# Fitting an antibody Fv to a charged loop on a helix-turn-helix protein

A lysine juts from a short loop between two helices of the target, a helix-turn-helix protein, with more basic residues close by. The binder is an antibody Fv. All structures and outcomes here are model predictions, with no experiment behind them.

Target sequence: MGKFPERLRKLREERKMKRYILSQVCGLHSDAIRRYERGESEPDLASIIAIANFFEVSLDYLVGRADYR

Starting design: VH: QVQLVQSGGEVKKPGASVKVSCKASGYTFTNYGISWVRQAPGQGLEWMGWISPLNGKTNYEQKFQGRVTMTTDTSTGTAYMELRSLTSDDTAVYYCARDTEVYIWGISLGALDVWGQGTTVTVSS VL: DIQLTQSPDSLAVSLGERATINCKSSQSLYDKNEEDNDLAWYQQKPGQPPKLLIYWADTRDSGVPDRFSGSGSGTDFTLTISSLQAEDVAVYYCQQYSSNPATFGGGTKVDIK

A model of the two together, with the target as the first chain:
Amino acid sequence: MGKFPERLRKLREERKMKRYILSQVCGLHSDAIRRYERGESEPDLASIIAIANFFEVSLDYLVGRADYR
Amino acid sequence: QVQLVQSGGEVKKPGASVKVSCKASGYTFTNYGISWVRQAPGQGLEWMGWISPLNGKTNYEQKFQGRVTMTTDTSTGTAYMELRSLTSDDTAVYYCARDTEVYIWGISLGALDVWGQGTTVTVSS
Amino acid sequence: DIQLTQSPDSLAVSLGERATINCKSSQSLYDKNEEDNDLAWYQQKPGQPPKLLIYWADTRDSGVPDRFSGSGSGTDFTLTISSLQAEDVAVYYCQQYSSNPATFGGGTKVDIK
Repeated sequence: MGKFPERLRKLREERKMKRYILSQVCGLHSDAIRRYERGESEPDLASIIAIANFFEVSLDYLVGRADYR
Repeated sequence: QVQLVQSGGEVKKPGASVKVSCKASGYTFTNYGISWVRQAPGQGLEWMGWISPLNGKTNYEQKFQGRVTMTTDTSTGTAYMELRSLTSDDTAVYYCARDTEVYIWGISLGALDVWGQGTTVTVSS
Repeated sequence: DIQLTQSPDSLAVSLGERATINCKSSQSLYDKNEEDNDLAWYQQKPGQPPKLLIYWADTRDSGVPDRFSGSGSGTDFTLTISSLQAEDVAVYYCQQYSSNPATFGGGTKVDIK
């Protein structure tokens, strides 16, 4: 989870998307992405899968296990 | 390569309709909205409306409400804008643009980060 | 509807000098929850479609040269070209996307003096 907040922020900013909008499109509570990016909470498995699916990246990339998406 | 390729220019008579196509490529079509913007000769940019390919919701500028229909075909990655009851005031270059907003409650809009080449529509008697 | 007023309508700037373009909004474009402003800047060269330069008032789009910068918050916004180049001759537009309908400023033409 160490790289996850930074990679989430990078993917979202590349998409030019607001945090609450990303939360909405991923089916999350409206504060979820903001809290993830600030390190205030961690996603459960379903949430991290939804995020990875939206950005079309691997879970390994998103959580920092790989550098390739 | 992300790109939006529009259909060719058209000459129309007053009272006719025009339908402009906008073929998207290089990205997941349902992940971004499509806005339509026009520019009359020598004039500025005028936002006409927006459509979400994700859910088909549309948002039209009031000036065009009742005269414009925006649609998408997700199987081909193509957006369409039809403008009816044309007058000479509708002579313009019509642009499609990729909108960073794809879905939301109500009607928030995004920036327009990729633009089509434009389609010139000329309305003359 | 939110009206955007750009100033000046046109300006001429010597090569290598600073160009400054203003955009004033009739309503605040500040998003308190996201702590950003829903304003974009576009460049349009003759015969070309507009090109996104700046979004969220101050964030350069990918590939946009460092000489372009956006600033401001709420109702008053500025696009600055720190050292004008020949290829920067264009019309520049601000756009708000804070509230429906989206609206554009009237444009500012930048020429070389």

Numbering runs sequentially along each chain, with no antibody scheme applied. Binder residues carry HC (heavy chain) or LC (light chain), and unprefixed residues belong to the target.

That lysine, K18, started out among the acidic side chains of LC CDR1. Nearby K16 lay between the two chains, while HC CDR3 reached toward I21 and Q24 on the following helix.

## Trial 1: LC Y55->W

LC Y55, a framework residue, lay against K16 and hydrogen-bonded to the E13 backbone. Against the target, the variant was predicted to perform on par with the running best, which remained the starting design.

Tryptophan gave up the hydrogen bond but rested against both E13 and K16, and HC E101 settled against I21. The broader ring may have made up for the missing hydroxyl.

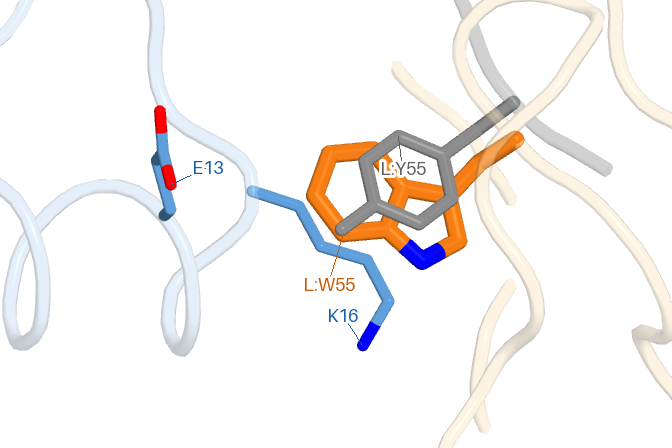
LC Y55->W beside E13 and K16, with the old side chain in gray, the new one in orange and target residues in blue. In every panel, a dashed line is a polar contact in that particular model; the text follows the consensus of the predictions, so the two can differ.

## Trial 2: HC T28->K + HC Y32->R + HC S108->G + LC D36->R

In HC CDR1, HC T28 hydrogen-bonded to E56 and HC Y32 leaned on R15. HC S108 in CDR3 grazed Y20, and LC D36 in CDR1 formed a salt bridge with K18. With these substitutions, binding was expected to fall far below the running best.

HC K28 merely touched E56, HC G108 brushed I21, and HC R32 put positive charge beside R15. LC R36 traded K18 for a salt bridge with E13, close to another like charge, R9. Adding cations to a basic site probably hurt, though no single substitution can be blamed.

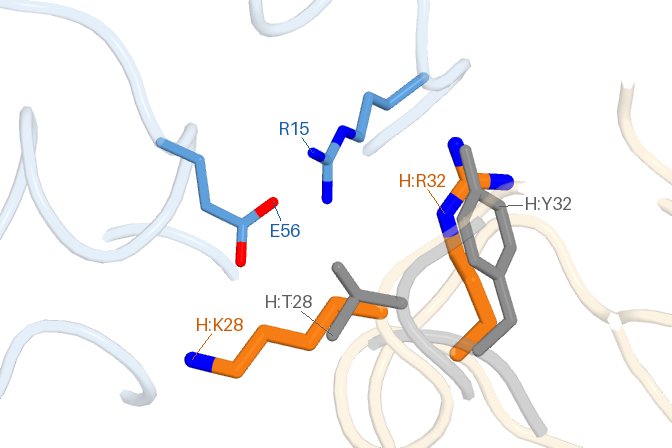
HC Y32->R and HC T28->K with R15 and E56.

## Trial 3: HC T100->Y + HC Y103->A + LC E34->Y + LC D61->F

In HC CDR3, HC T100 touched K16 and hydrogen-bonded to R15 through its backbone, while HC Y103 lay against Q24. LC E34 in CDR1 paired with R19 and hydrogen-bonded to the R19 and Y20 backbone. LC D61 in CDR2 paired with K16. The predicted effect on binding was strongly unfavorable.

The variant could not be reliably placed on the target, so its contacts are unknown. Replacing acids that faced basic residues with aromatic rings is one plausible cause.

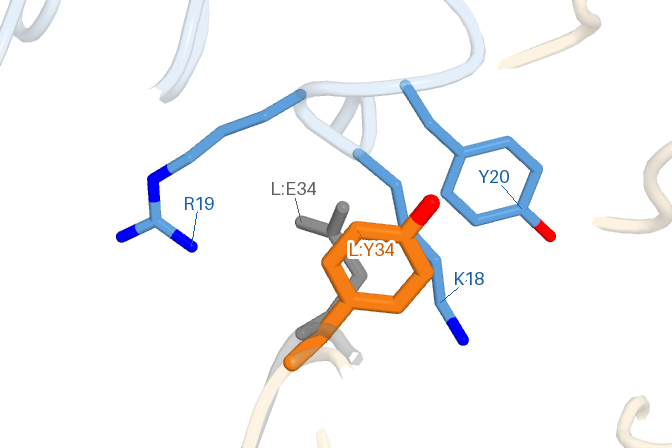
LC E34->Y near K18, R19 and Y20, with the variant laid onto the earlier design's pose.

## Trial 4: HC T28->S + HC T100->L + HC E101->V + LC Y55->D

HC T28 hydrogen-bonded to E56, HC T100 met R15 and K16, and its CDR3 neighbor HC E101 just reached I21. LC Y55 lay across E13 and K16. The modelled consequence was greatly weakened binding.

Again, no trustworthy binding mode emerged. Greasy side chains may suit the polar loop poorly, and aspartate would remove the ring beside K16, but these effects cannot be separated.

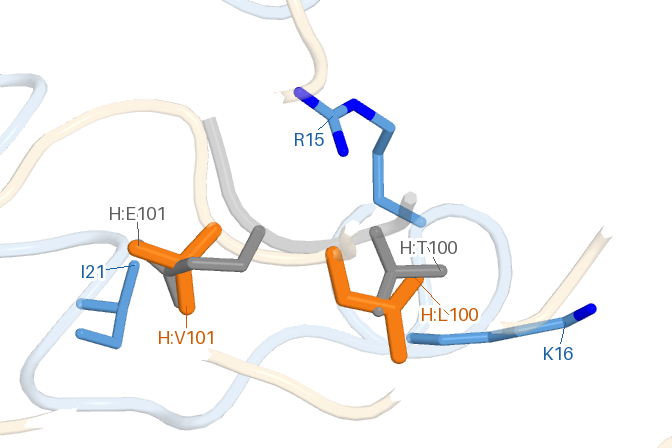
HC T100->L and HC E101->V with R15, K16 and I21.

## Trial 5: HC Y32->W

HC Y32 rested against R15. As a result of this substitution, predicted affinity increased, and the variant became the running best.

Tryptophan kept the same partner. Aromatic faces suit arginine's flat, charged end, and a larger ring might cover it better, but the contacts themselves showed no clear reason for the gain.

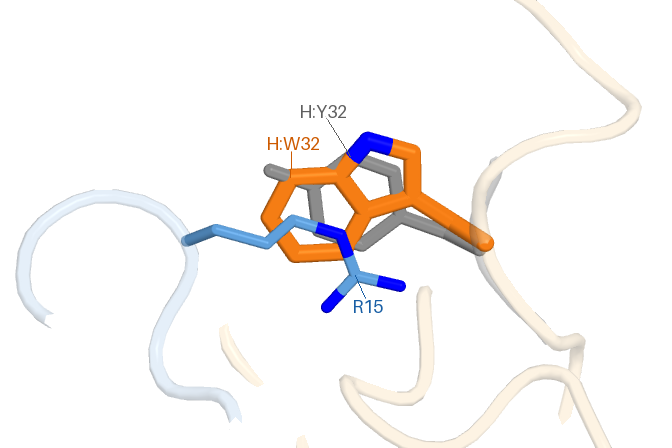
HC Y32->W next to R15.

## Trial 6: HC T100->K + LC E34->R + LC D36->N + LC Y55->W

HC T100 contacted R15 and K16, LC E34 held the stretch from K18 to Y20, LC D36 paired with K18, and LC Y55 met E13 and K16. Under these substitutions, computed affinity moved sharply downward.

No dependable complex was obtained. LC Y55->W had been harmless alone, and the other substitutions all made the binder more positive opposite a basic loop, so repulsion is a reasonable suspicion.

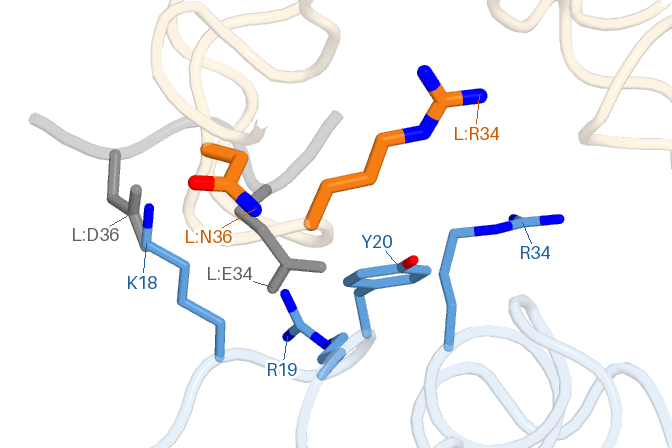
LC E34->R and LC D36->N with K18, R19, Y20 and R34.

## Trial 7: LC D38->Y

LC D38, in CDR1, formed a salt bridge with K18. The variant was predicted to perform about as well as the running best and was not carried forward.

Tyrosine lay against K18, which also lost its salt bridges to LC D31 and LC D36. The lysine instead paired with HC E101 and hydrogen-bonded to HC S108 and the HC L109 backbone. These new partners probably compensated.

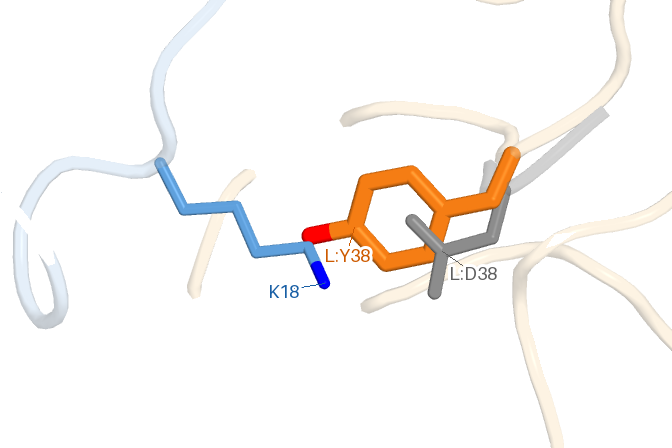
LC D38->Y beside K18.

## Trial 8: LC D38->I

The same aspartate, paired with K18, was changed to a branched hydrophobic residue. Binding was expected to decrease relative to the running best.

Isoleucine also touched K18, and the bridges from LC D31 and LC D36 again disappeared. LC E34 lost some contact with Y20, while LC E35 gained a salt bridge with R38. This time the HC supplied no replacement partners for the lysine's charge, which may explain the difference from tyrosine.

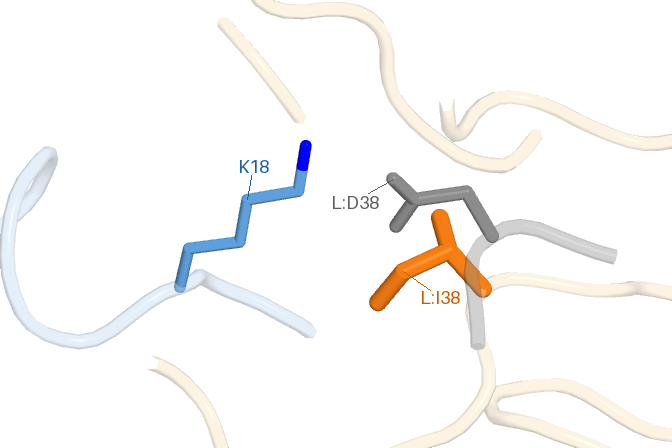
LC D38->I beside K18.

## Trial 9: HC T100->S + HC E101->Q + HC Y103->T + LC Y55->W

HC T100 contacted R15 and K16, HC E101 lay against I21, and HC Y103 now touched V25. LC Y55 met E13 and K16. The predicted effect was favorable, and this variant became the running best.

HC S100 kept threonine's contacts and added a hydrogen bond to the K16 backbone. HC Q101 hydrogen-bonded to the backbone of K16 and K18, HC T103 moved against I21, and the backbones of HC I104 and HC W105 bonded to Q24. LC W55 covered E13 and K16 as in trial 1.

Loops leave backbone groups exposed, and serine and glutamine suit them well. Since LC Y55->W was neutral alone, the reshaped HC CDR3 is the likelier source, though the credit belongs to the set.

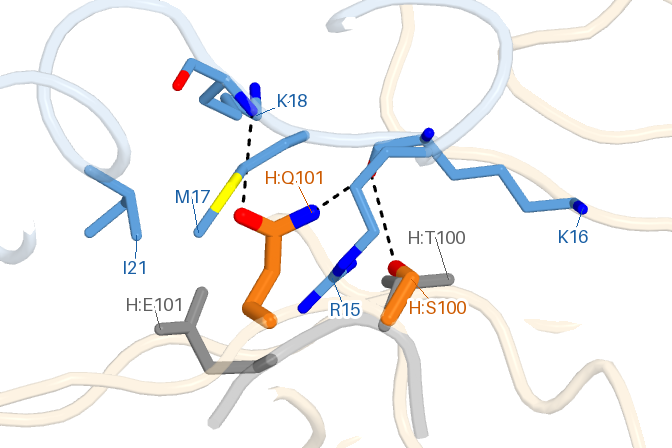
HC T100->S and HC E101->Q with R15, K16, M17, K18 and I21.

## Trial 10: LC E34->R

LC E34 lay along K18, R19 and Y20, forming a salt bridge with R19 and hydrogen bonds to the R19 and Y20 backbone. The modelled consequence of reversing its charge was greatly weakened binding.

Arginine lost those polar contacts and sat against the like-charged K18, which also parted from LC D36. A carboxylate can accept bonds from backbone NH groups at the start of a helix while pairing with a nearby arginine. Losing both roles likely explains the drop.

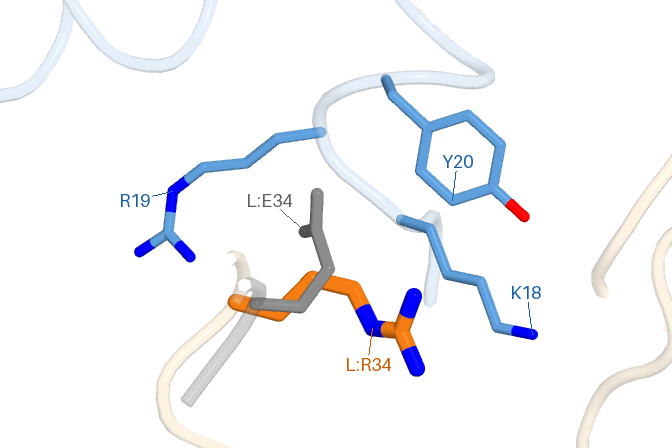
LC E34->R with K18, R19 and Y20.

## Trial 11: LC D31->Y

LC D31, in CDR1, formed a salt bridge with K18. As a result of the substitution, predicted affinity decreased.

Tyrosine rested against K18 and Y20, but the added surface apparently did not repay the lost charge pairing. Unlike in trial 7, the lysine found no new polar partners.

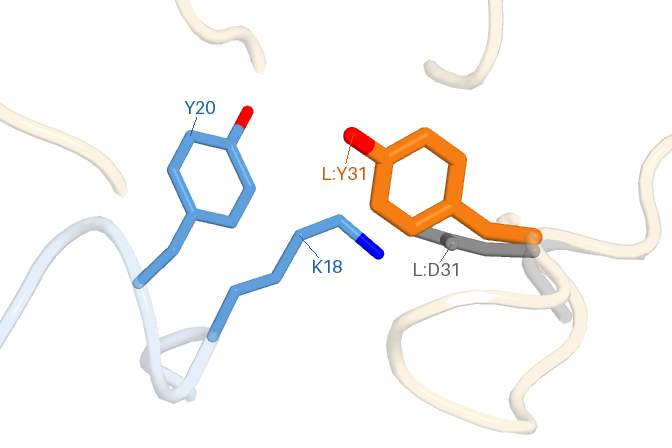
LC D31->Y with K18 and Y20.

## Trial 12: LC N33->D

LC N33, in CDR1, only skimmed R19 and R34. Under this substitution, computed affinity hardly moved, and the running best stood.

The new residue hydrogen-bonded to R19 through its backbone but formed no salt bridge. Extra negative charge seems to offer little without a well-placed partner.

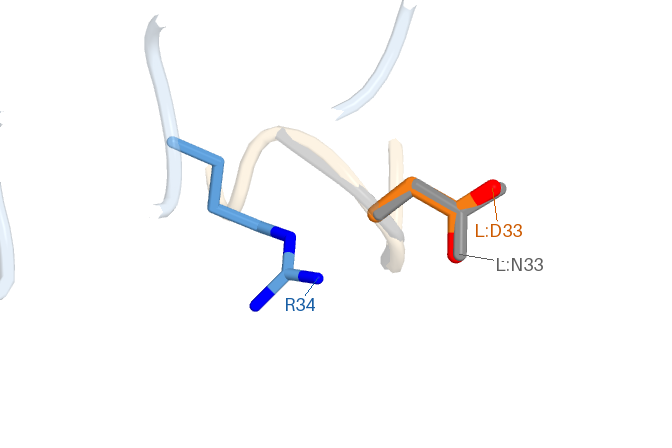
LC N33->D near R34.

## Trial 13: HC W32->Y

HC W32 lay against R15, and this substitution restored the original residue. The variant was predicted to perform on par with the running best, so tryptophan stayed.

Tyrosine contacted R15 too. The advantage seen in trial 5 was therefore either modest or dependent on surroundings that had since changed.

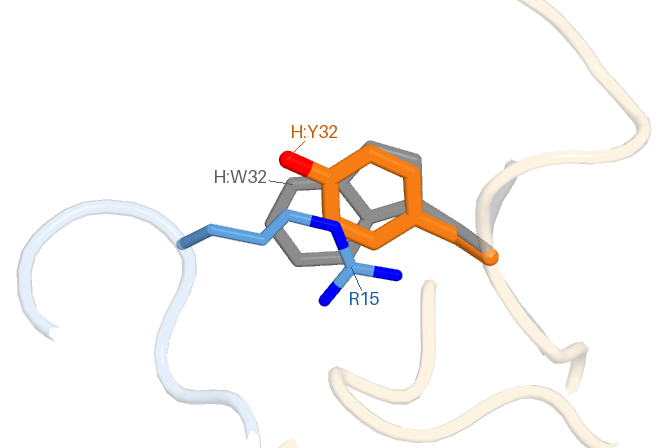
HC W32->Y next to R15.

## Trial 14: LC N33->G

Here LC N33, in light contact with R19 and R34, lost its side chain entirely. Binding was expected to stay level with the running best, which was retained.

Glycine made no lasting contact with the target. Together with trial 12, this suggests that the side chain contributes little.

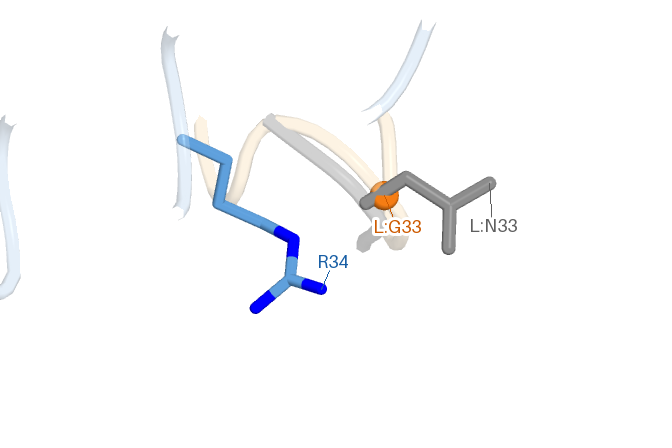
LC N33->G near R34.

## Trial 15: LC E35->Q

LC E35, in CDR1, formed a salt bridge with R38. Neutralizing it had essentially no predicted effect, and glutamate was kept.

Glutamine did not stay in touch with the target. The bridge had come and gone between designs, and such peripheral pairs often gain little over contact with water.

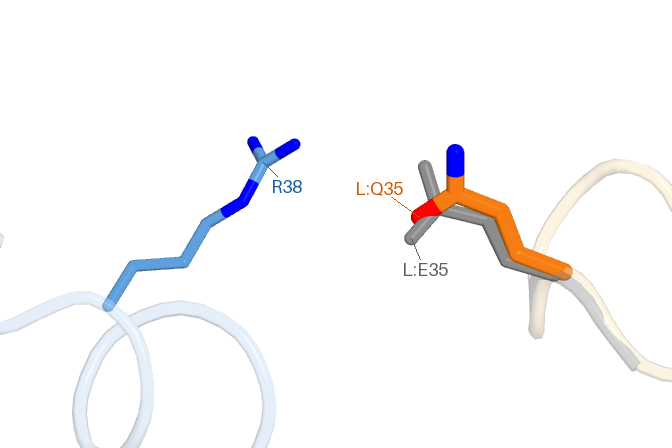
LC E35->Q near R38.

## Trial 16: HC L54->I

HC L54, in CDR2, made only glancing contact with V25. The modelled consequence was strengthened binding, and the variant became the running best.

Isoleucine touched V25 just as lightly, so the contacts do not explain the gain. Its different branching might influence the CDR's shape, but that is speculation.

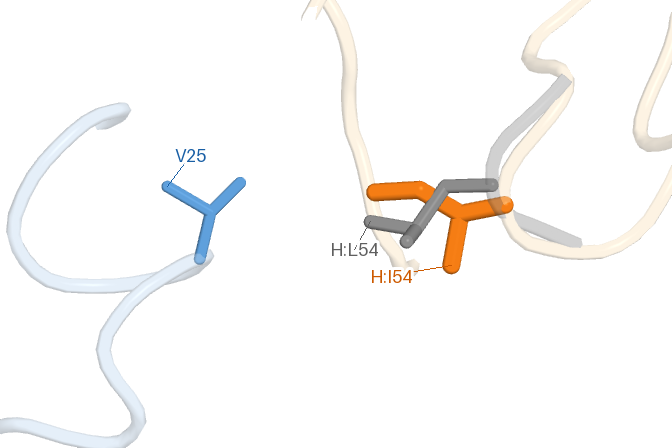
HC L54->I near V25.

## Trial 17: HC Q101->W

HC Q101 hydrogen-bonded to the backbone of K16 and K18. As a result of the substitution, predicted affinity decreased steeply.

Tryptophan lost those bonds and pressed against R15, M17 and F54. In HC CDR1, HC T28 lost its hydrogen bond to E56, and HC N31 lost its bonds to R15 and the F54 backbone. The bulky ring probably displaced that CDR, costing more than its new contacts returned.

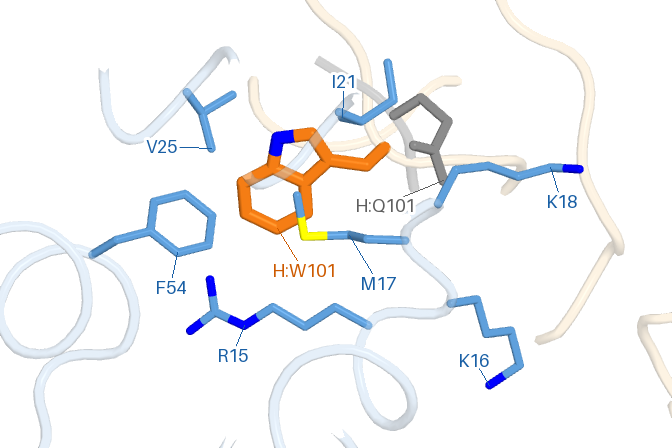
HC Q101->W with R15, K16, M17, K18, I21, V25 and F54.

## Trial 18: HC W105->E

HC W105, in CDR3, rested against Q24 and hydrogen-bonded to it through its backbone. Under the substitution, computed affinity stayed about where it was, and tryptophan was retained.

Glutamate lost the ring's contact but kept the backbone bond, which suggests that the main chain matters more here than the side chain.

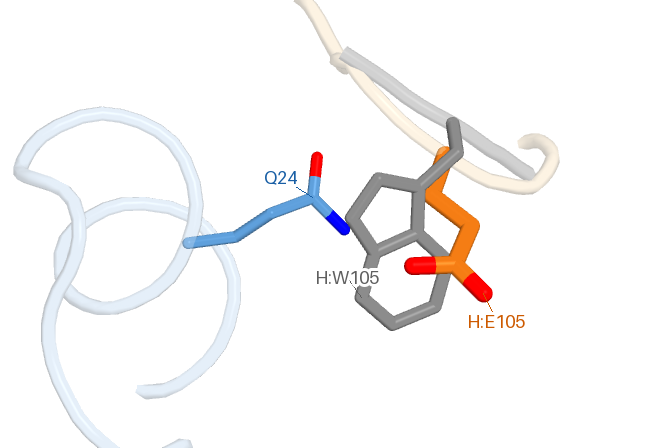
HC W105->E beside Q24.

## What the target wants from a binder

The overall best came from trial 16 and carried HC Y32->W + HC L54->I + HC T100->S + HC E101->Q + HC Y103->T + LC Y55->W. It was predicted to bind far better than the start, with a confidently modelled interface.

Final design: VH: QVQLVQSGGEVKKPGASVKVSCKASGYTFTNWGISWVRQAPGQGLEWMGWISPINGKTNYEQKFQGRVTMTTDTSTGTAYMELRSLTSDDTAVYYCARDSQVTIWGISLGALDVWGQGTTVTVSS VL: DIQLTQSPDSLAVSLGERATINCKSSQSLYDKNEEDNDLAWYQQKPGQPPKLLIWWADTRDSGVPDRFSGSGSGTDFTLTISSLQAEDVAVYYCQQYSSNPATFGGGTKVDIK

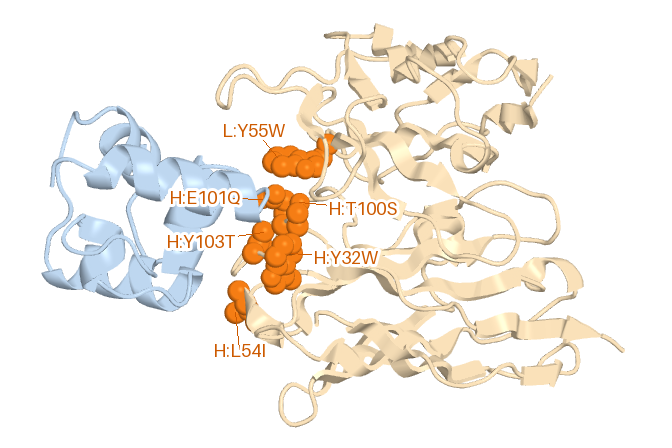
The whole final complex, with the target in pale blue, the binder in pale orange and side chains that differ from the start as orange spheres.

The predictions favor acids aimed directly at the basic loop: LC E34 at R19 and the adjacent backbone, and LC D31, LC D36 and LC D38 around K18. Tyrosine was tolerated at LC 38 when the lysine found other partners. K16 stayed paired with HC D113 and LC D61, though neither was tested alone.

They also favor polar side chains that reach the loop's backbone, serine at HC 100 and glutamine at HC 101, and aromatic rings at HC 32 against R15 and LC 55 against K16. Either tyrosine or tryptophan served in those aromatic spots. Isoleucine was preferred at HC 54 for unclear reasons, while LC 33, LC 35 and HC 105 tolerated the changes tried.

The predictions argue against adding positive charge near R15 through R19, above all at LC 34, against leaving K18 short of polar partners, and against a bulky ring at HC 101.